Fitting a nanobody to the helices of bacteriohemerythrin

The site on bacteriohemerythrin poses a problem of mixed chemistry. Its largely helical surface sets greasy side chains among polar and charged ones, so a binder must bury the former without stranding the latter. Every structure and binding outcome here is computed, not measured.

Target: MEKINWTDKFNIGHPEIDRQHRQLIEMLNRLTGTPDVTTSSETVSDILHNMTQYAQIHFRTEENLLKTVEYPDLKAHKKEHLAYRKKIVDLCKHTMLGFHDVPEELLRYLHDWWSDHILVEDMKYRDFLQS

Starting nanobody, the first lead: QVQLVETGGGLVQPGGSLRLSCTASGFIFDVLFMTWYRQAPGKQRELVAVIFIDPNDTNYTDSVRGRFTISRDNTKNMVYLQMNSLKPEDTAVYYCNVGFTSSWGQGTQVTVSS

Backbone model:
């Protein structure tokens, strides 16, 4: 799984959001750089814990910003965040016993979702914030 | 760090019941699932039960299905394990966990006398 190279095209132009996005990409790159992904590894388990918790902090920060500026597509944007959470839960159900092994499907989903969300969905509100 | 405190263990005869409780605190913003594990002497820690956001969305290892019931209180970040029809094979230290955290509590000892 390829690392996501941070470039200026990831920047929304909001310091807190950009910092949080960079943190999430860094955590994801650490996770995808691990050769044998299993939840029995303290490193993998800690990264997954931090990512799932930080995602919720980030979604709260982002949704509050968008609410404050009255972003017209806030409802659709929140729906994207809800779909992410639901999909993560569904993927975790397939590892019910011992969830020591994180399925490759979960890692692929995390990689693709964060890259697409930042570069496509979040860029829609960047243009709106430009006033 | 996440902090986990398990309670409710004890000594019980075969066929008896116990109710375990767990309080989770610390860096927790999203509780996707909560779990109970157990570890018998000389064995690896094994999953017993898991509960997701929906309180009806549960799963159990085969050896406890129908005898144990996991439940949660999301307002307090607490998870419970009701253990009925206990067997000597259930003797272990029981641990709770939340999501993917690598932090563990002290656990609570359950001893079923034979």
């Amino acid at each position: 799984m390829e690392k996501i190279n941070w470039t200026d095209k990831f920047n929304i132009g909001h310091p807190e959001i950009d910092r949080q996005h960079r943190q999430l990409i860094e955590m994801l790159n650490r996770l995808t750089g691990t050769p044998d992904v299993t939840t029995s590894s303290e490193t993998v388990s800690d990264i997954l814990h931090n990512m799932t918790q930080y995602a919720q902090i980030h979604f709260r920060t982002e949704e509050n910003l968008l609410k404050t500026v009255e972003y017209p597509d806030l409802k659709a944007h929140k729906k994207e965040h809800l779909a992410y959470r639901k999909k993560i839960v569904d993927l975790c159900k397939h590892t019910m016993l011992g969830f020591h092994d994180v399925p490759e499907e979960l890692l692929r989903y995390l990689h693709d979702w964060w890259s697409d969300h930042i570069l496509v969905e979040d860029m829609k509100y960047r243009d709106f914030l430009q006033s | 760090q996440v902090q986990l405190v398990e309670t409710g263990g004890g000594l019980v005869q075969p066929g008896g019941s116990l109710r375990l409780s767990c309080t989770a605190s610390g860096f927790i913003f999203d509780v996707l699932f909560m779990t109970w594990y157990r570890q018998a002497p000389g064995k690896q820690r094994e999953l017993v039960a898991v509960i997701f956001i929906d309180p009806n969305d549960t799963n159990y290892t085969d050896s406890v299905r129908g005898r144990f019931t996991i439940s949660r209180d999301n307002t307090k970040n607490m998870v419970y394990l009701q253990m009925n029809s206990l067997k000597p094979e259930d003797t272990a230290v029981y641990y709770c966990n939340v999501g993917f955290t690598s932090s563990w509590g002290q656990g609570t000892q359950v001893t079923v006398s034979s």

Numbering runs sequentially along each chain, not by an antibody scheme. Changed residues always belong to the binder, and the residues they touch to the target.

1. Problem: CDR1's Thr35 has no steady contact, CDR2's Phe52 covers target Val89, Cys92, Lys93 and Met96, and CDR3's Ser102 touches Glu42 and hydrogen-bonds to Asp46. Do T35Y, F52I and S102P make the binder stickier? Solution: No, it is predicted to be far less sticky, with no reliable placement. Losing both a ring and a hydroxyl may be responsible. The lead stays.

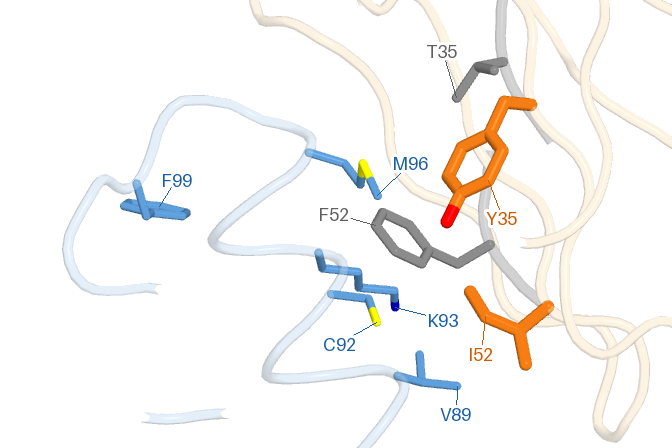
F52I and T35Y near target Val89, Cys92 and Met96, with old side chains gray, new ones orange and target residues blue. Each close-up shows one of several predicted models, with close polar atoms joined by dashes; some don't hold up in repeat predictions, and the text doesn't count them.

2. Problem: CDR1's Asp30 contacts target Gln53 and Gln56 and salt-bridges Arg85. In CDR3, Gly99 is free and Thr101 touches His49. Is binding preserved with D30Y, G99I and T101Q? Solution: No, predicted binding is reduced. Ile99 reaches Cys92, but Gln101 only grazes the target and Tyr30 holds nothing, perhaps being too bulky here.

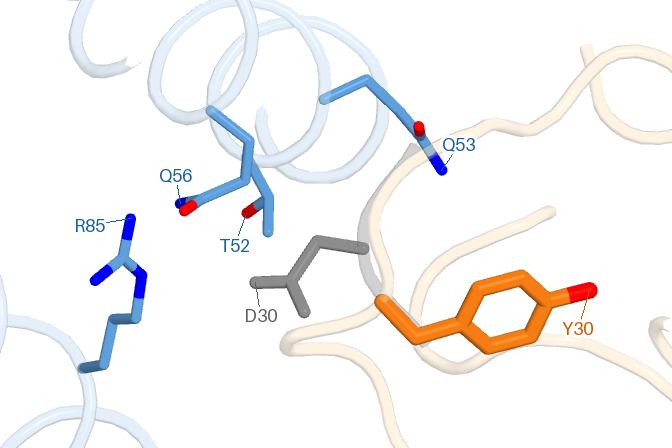
D30Y beside target Gln53, Gln56 and Arg85.

3. Problem: Phe52 covers the target's Val89 patch, while CDR3's Phe100 rests against Leu48, His49, Thr52 and Cys92. Would F52Y and F100T bind differently from the current lead? Solution: Yes, more weakly, by prediction. Tyr52 loses Cys92 and Met96. Thr100 gains hydrogen bonds to Ser45 and His49, which apparently cannot replace a buried ring.

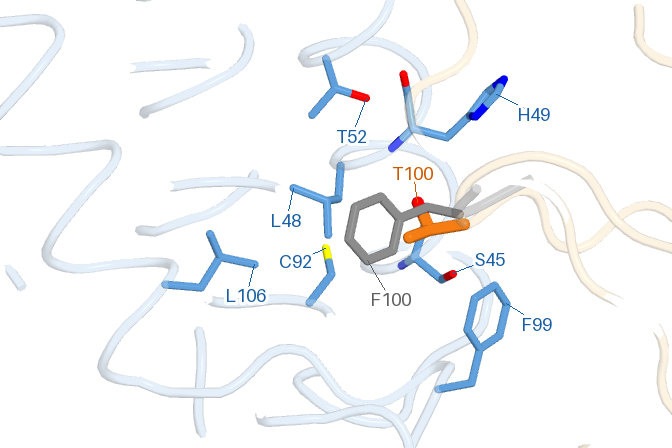
F100T among target Ser45, Leu48, His49 and Cys92.

4. Problem: CDR1's Phe33 joins Phe52 and Phe100 around target Cys92. Do F33L, F52M and F100N push affinity up or down? Solution: Predicted affinity falls sharply, and the variant finds no dependable pose. Stripping these rings together probably dismantles the hydrophobic core of the interface.

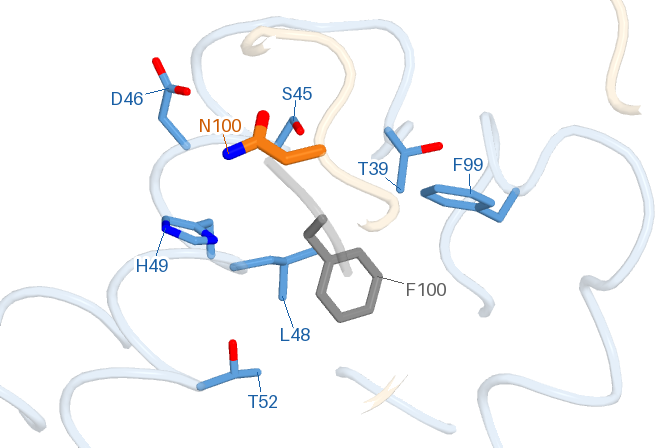
F100N, overlaid on the lead's pose, near target Leu48 and His49.

5. Problem: CDR1's Ile28 grazes target Gln53, and Asp30 pairs with Arg85. Do I28A and D30Q make the binder stickier? Solution: No, less sticky in the model. Gln30 makes a backbone hydrogen bond with Gln56 but leaves Arg85, and binder Phe27 loses its contacts, suggesting a loosened loop.

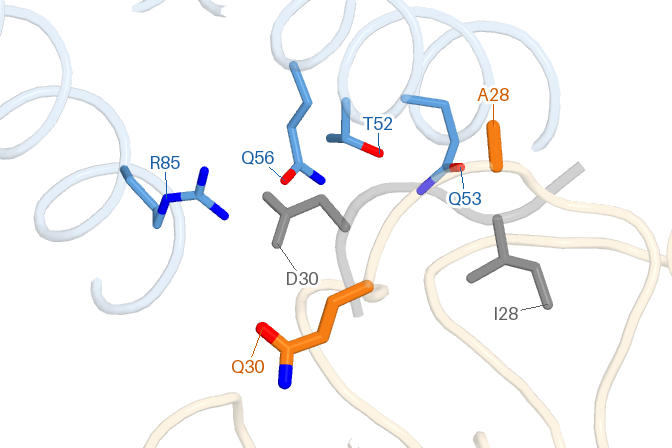
D30Q and I28A beside target Gln53, Gln56 and Arg85.

6. Problem: In CDR1, Val31 brushes target Arg85 and Leu32 lies against Thr52 and Arg85, while Ser102 bonds to Asp46. Does binding survive V31A, L32F and S102R? Solution: It is predicted to weaken. The binder shifts: Ala31 meets Gln56, Phe32 moves to His49, Thr52 and Gln53, and Arg102 trades Asp46 for Ser40 and Ser45. The larger side chains may not fit the original arrangement.

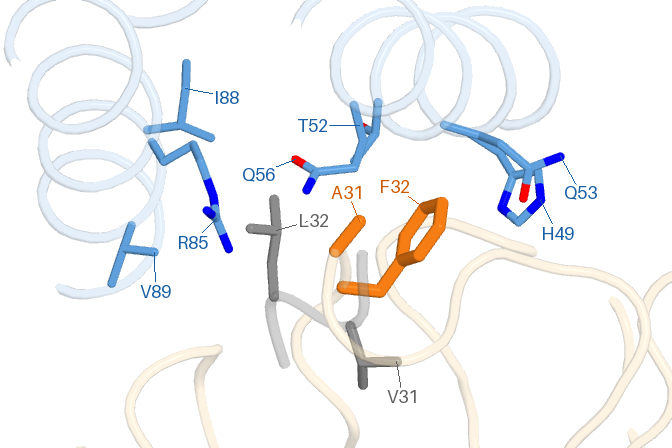
L32F and V31A near target Thr52, Gln53 and Arg85.

7. Problem: CDR2's Ile53 leans on target Arg85, and Gly99 has no partner. Would I53L and G99Q alter binding? Solution: No, predicted binding is essentially the same, so the lead stays. Leu53 skims Arg85 and Val89, while Gln99 hydrogen-bonds to His49 and touches Thr52. Backbone bonds lost by binder Phe27 and Asp30 may cancel the gain.

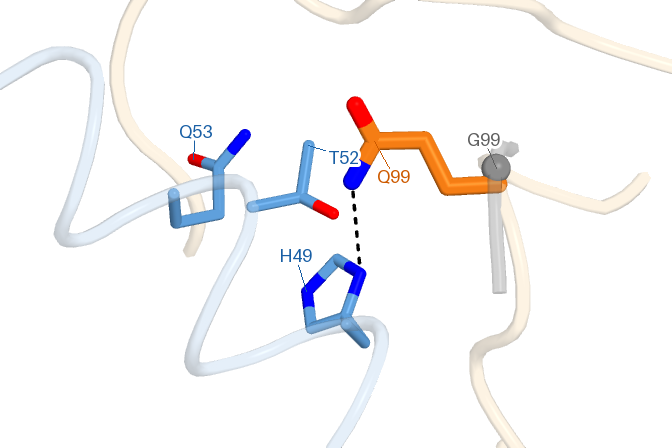
G99Q beside target His49, Thr52 and Gln53.

8. Problem: Phe52 and fellow CDR2 residue Asn59 both touch target Met96, and Ser102 lies by Glu42 and Asp46. Which way do F52L, N59F and S102D move affinity? Solution: Down, the model predicts. In a shifted pose, Leu52 keeps only Val89, and Phe59 meets Val89 and Lys93. Asp102 sits near Glu42, where like charges probably repel.

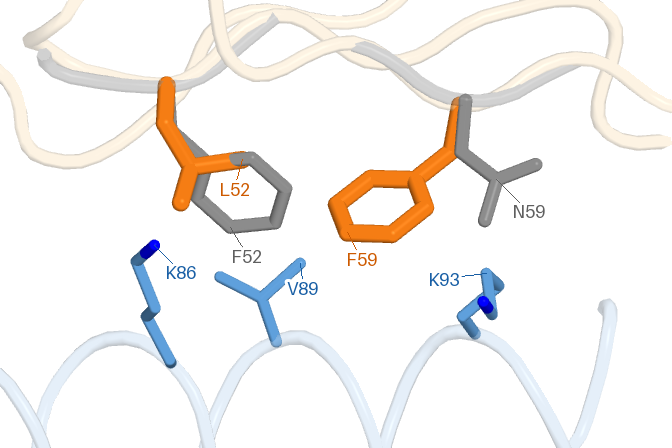
F52L and N59F near target Val89 and Lys93, with the old binder overlaid on the new pose.

9. Problem: Phe52 and Phe100 both reach target Cys92. Do F52T and F100M make the binder stickier? Solution: No, it is expected to be less sticky. Thr52 retains Val89 and Lys93, and Met100 touches Leu48 and Thr95, but neither holds Cys92. Greasiness without a broad ring seems insufficient.

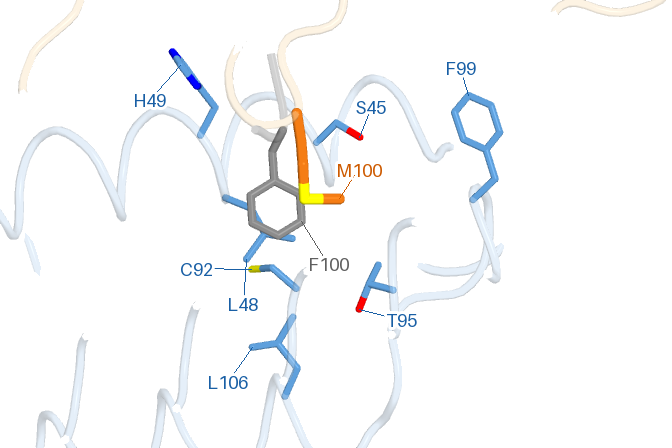
F100M among target Leu48, Cys92 and Thr95.

10. Problem: Ile53 rests on target Arg85, while CDR2's Asn56 has no lasting contact. Is binding preserved with I53V and N56G? Solution: Preserved and improved, by prediction, and this variant becomes the current lead. Val53 touches Val89, a hydrophobic match, while Gly56 stays free. Glycine might ease the loop's turn, but the contacts do not say which change helps.

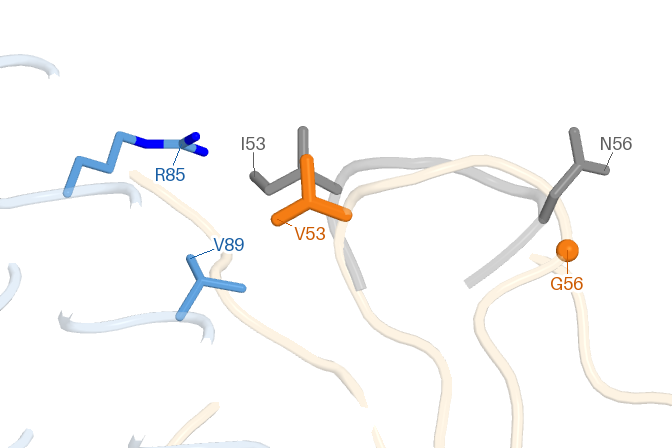
I53V and N56G near target Arg85 and Val89.

11. Problem: Asp30 pairs with target Arg85, Phe52 now touches Lys93 and Met96, and Phe100 fills the space by Leu48, Cys92 and Leu106. Would D30E, F52W and F100A alter binding? Solution: Yes, it is predicted to be far weaker, without a credible pose. Alanine probably leaves the ring's space empty, though the other changes may contribute.

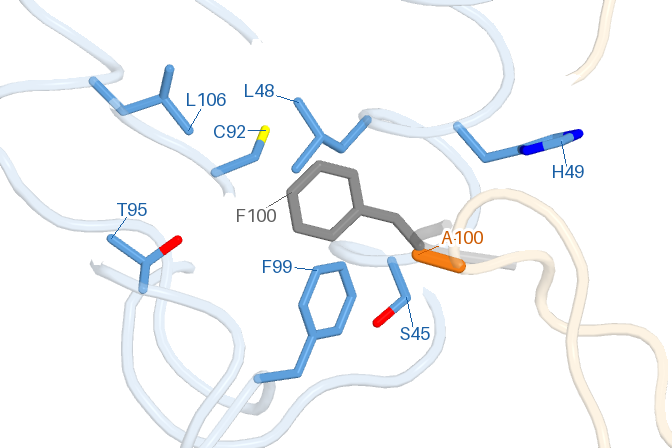
F100A among target Leu48, Cys92 and Leu106.

12. Problem: Ile28 grazes target Gln53, Leu32 meets Thr52 and Arg85, and Phe33 touches Cys92 and Met96. Do I28T, L32F and F33L raise or lower affinity? Solution: They lower predicted affinity greatly. No trustworthy pose emerges to explain why, though moving the ring from position 33 to 32 may misshape CDR1.

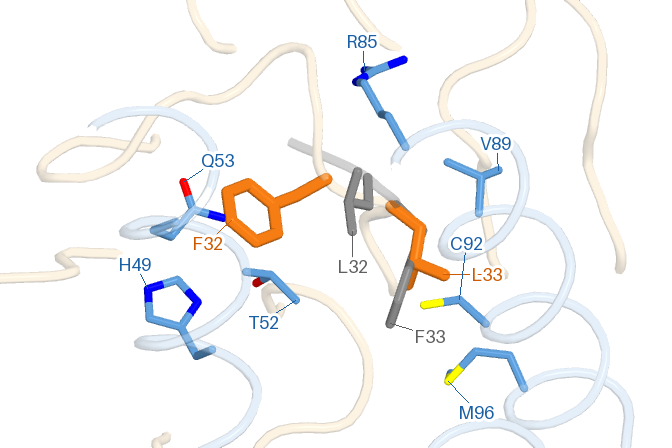
F33L and L32F, overlaid on the lead's pose, near target Thr52, Arg85 and Cys92.

13. Problem: Asp30 salt-bridges target Arg85, CDR2's Pro55 is free, and Thr101 touches His49. Do D30G, P55V and T101R make the binder stickier? Solution: Yes, stickier in the model, so all are carried forward. Gly30 hydrogen-bonds to Arg85 through its backbone, Arg101 adds a backbone bond with His49, and Val55 stays free. The salt bridge is dispensable in this combination, perhaps because glycine lets CDR1 settle closer.

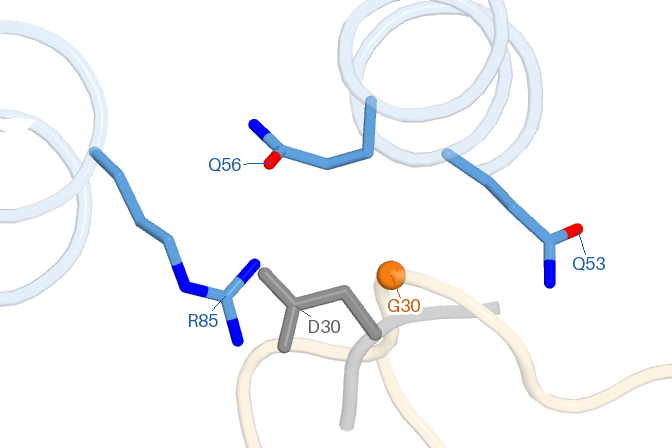
D30G beside target Gln53, Gln56 and Arg85.

14. Problem: Val53 brushes target Arg85, and Phe100 supplements its packing with backbone bonds to Ser45 and His49. Is binding preserved with V53P and F100P? Solution: No, predicted binding collapses, leaving no convincing pose. Proline has neither an aromatic ring nor a backbone NH, and it may distort both loops.

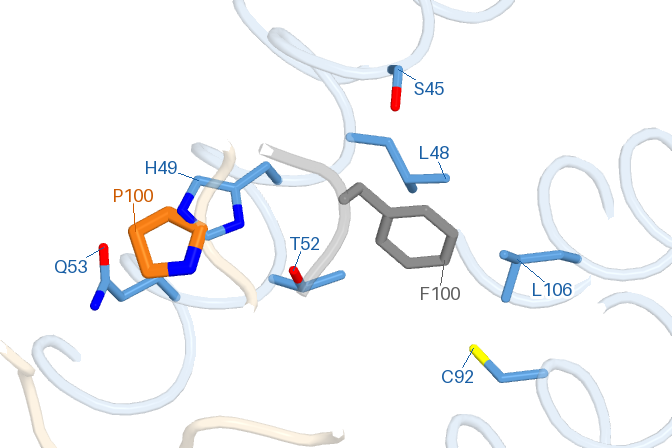
F100P, overlaid on the lead's pose, near target Ser45, Leu48 and His49.

15. Problem: Arg101 holds target His49, and Ser102 hydrogen-bonds to Asp46 through both backbone and side chain. Would R101G and S102R bind differently from the current lead? Solution: Yes, much more weakly, the model suggests. Gly101 hardly reaches His49, and Arg102 touches Asp46 without those bonds. Opposite charge seems a poor substitute for serine's close fit.

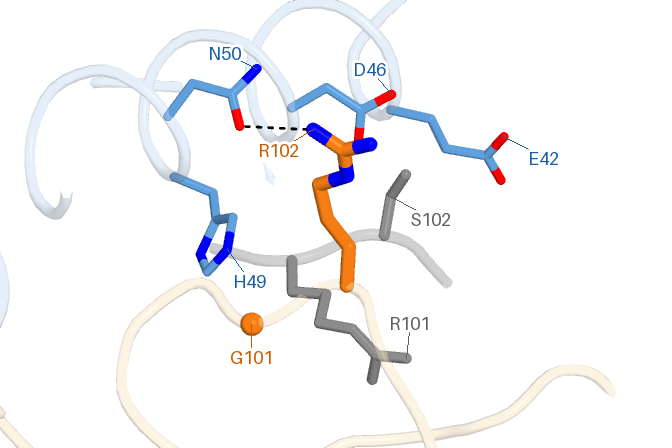
S102R and R101G near target Glu42, Asp46 and His49.

16. Problem: Arg101 and Ser102 again start on target His49 and Asp46. Do R101L and S102K push affinity up or down? Solution: Far down, by prediction. Leu101 still touches His49, but Lys102 leaves Asp46 for Ser45, and binder residues 100 and 101 lose their backbone bonds with His49. CDR3's hydrogen bonding appears to unravel.

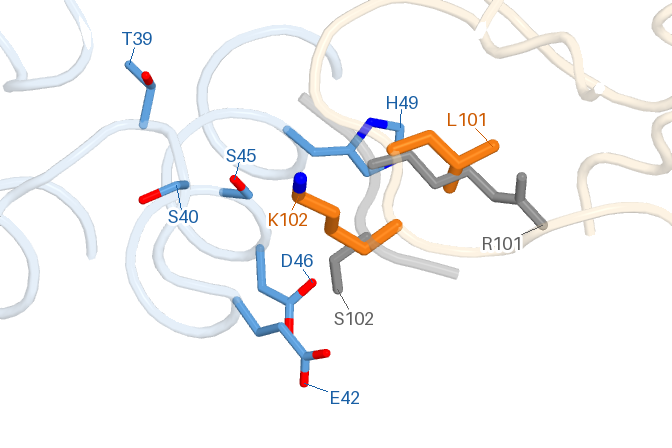
S102K and R101L near target Ser45, Asp46 and His49.

17. Problem: Ile28 skims target Gln53, and Phe100 contacts Ser45, Leu48, His49 and Cys92. Do I28L and F100W make the binder stickier? Solution: Yes, it is predicted to be stickier, and becomes the current lead. Trp100 keeps those contacts and its backbone bonds while reaching Leu106, whereas Leu28 remains peripheral. The larger ring plausibly fills the space better, though the changes are not tested separately.

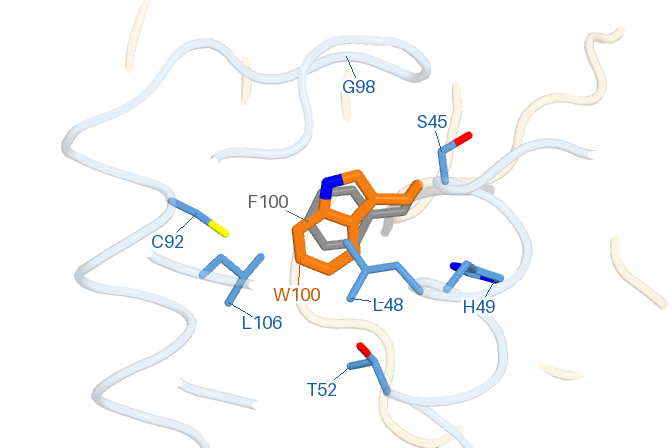
F100W among target Leu48, His49, Cys92 and Leu106.

18. Problem: Leu32 lies against target Thr52, Arg85 and Ile88, and Arg101 against His49. Is binding preserved with L32F and R101E? Solution: No, predicted binding is greatly reduced. Phe32 keeps the same partners, but Glu101 scarcely touches His49, and binder Trp100 and Ser102 lose backbone bonds. A negative charge near target Glu42 and Asp46 may dislodge CDR3.

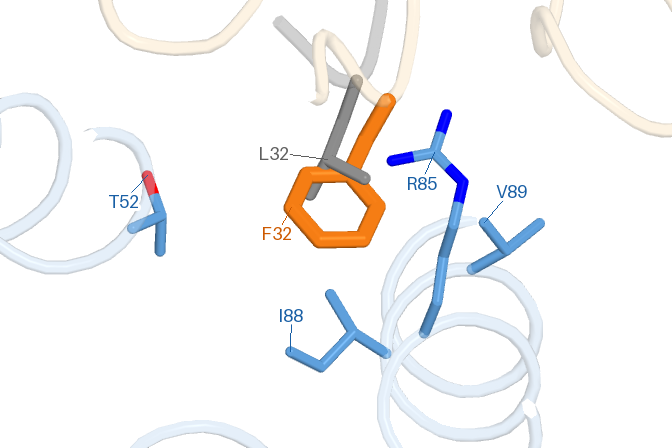
L32F among target Thr52, Arg85 and Ile88.

The best design is variant 17, which carries I28L, D30G, I53V, P55V, N56G, F100W and T101R. Its modelled interface is confident, and it is predicted to bind far better than the start.

Final sequence: QVQLVETGGGLVQPGGSLRLSCTASGFLFGVLFMTWYRQAPGKQRELVAVIFVDVGDTNYTDSVRGRFTISRDNTKNMVYLQMNSLKPEDTAVYYCNVGWRSSWGQGTQVTVSS

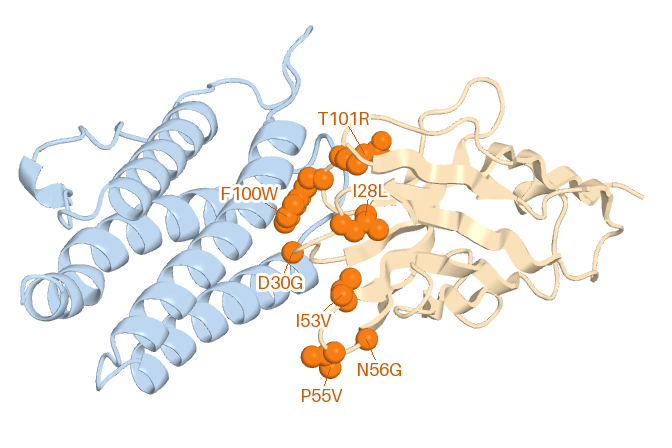
The final complex, with the target pale blue, the binder pale orange and changed side chains as orange spheres.

The predictions favor aromatic anchors: tryptophan at binder position 100 against target Leu48, His49, Cys92 and Leu106, and phenylalanine at 52 over Val89, Cys92 and Lys93. In CDR3 they favor Arg101 on target His49 and a small Ser102 hydrogen-bonding to Asp46. In CDR1, Phe27 and Phe29 cover target Ile57, Leu32 meets Ile88, and Gly30 offers its backbone to Arg85. CDR2's Asp54 and Asp57 balance target Arg85 and Lys93.

The predictions disfavor non-aromatic residues at binder positions 52 and 100, phenylalanine at 32, long or charged residues at 102, an acid at 101 and proline in CDR3. Because every variant combines changes, these preferences are inferences about individual positions.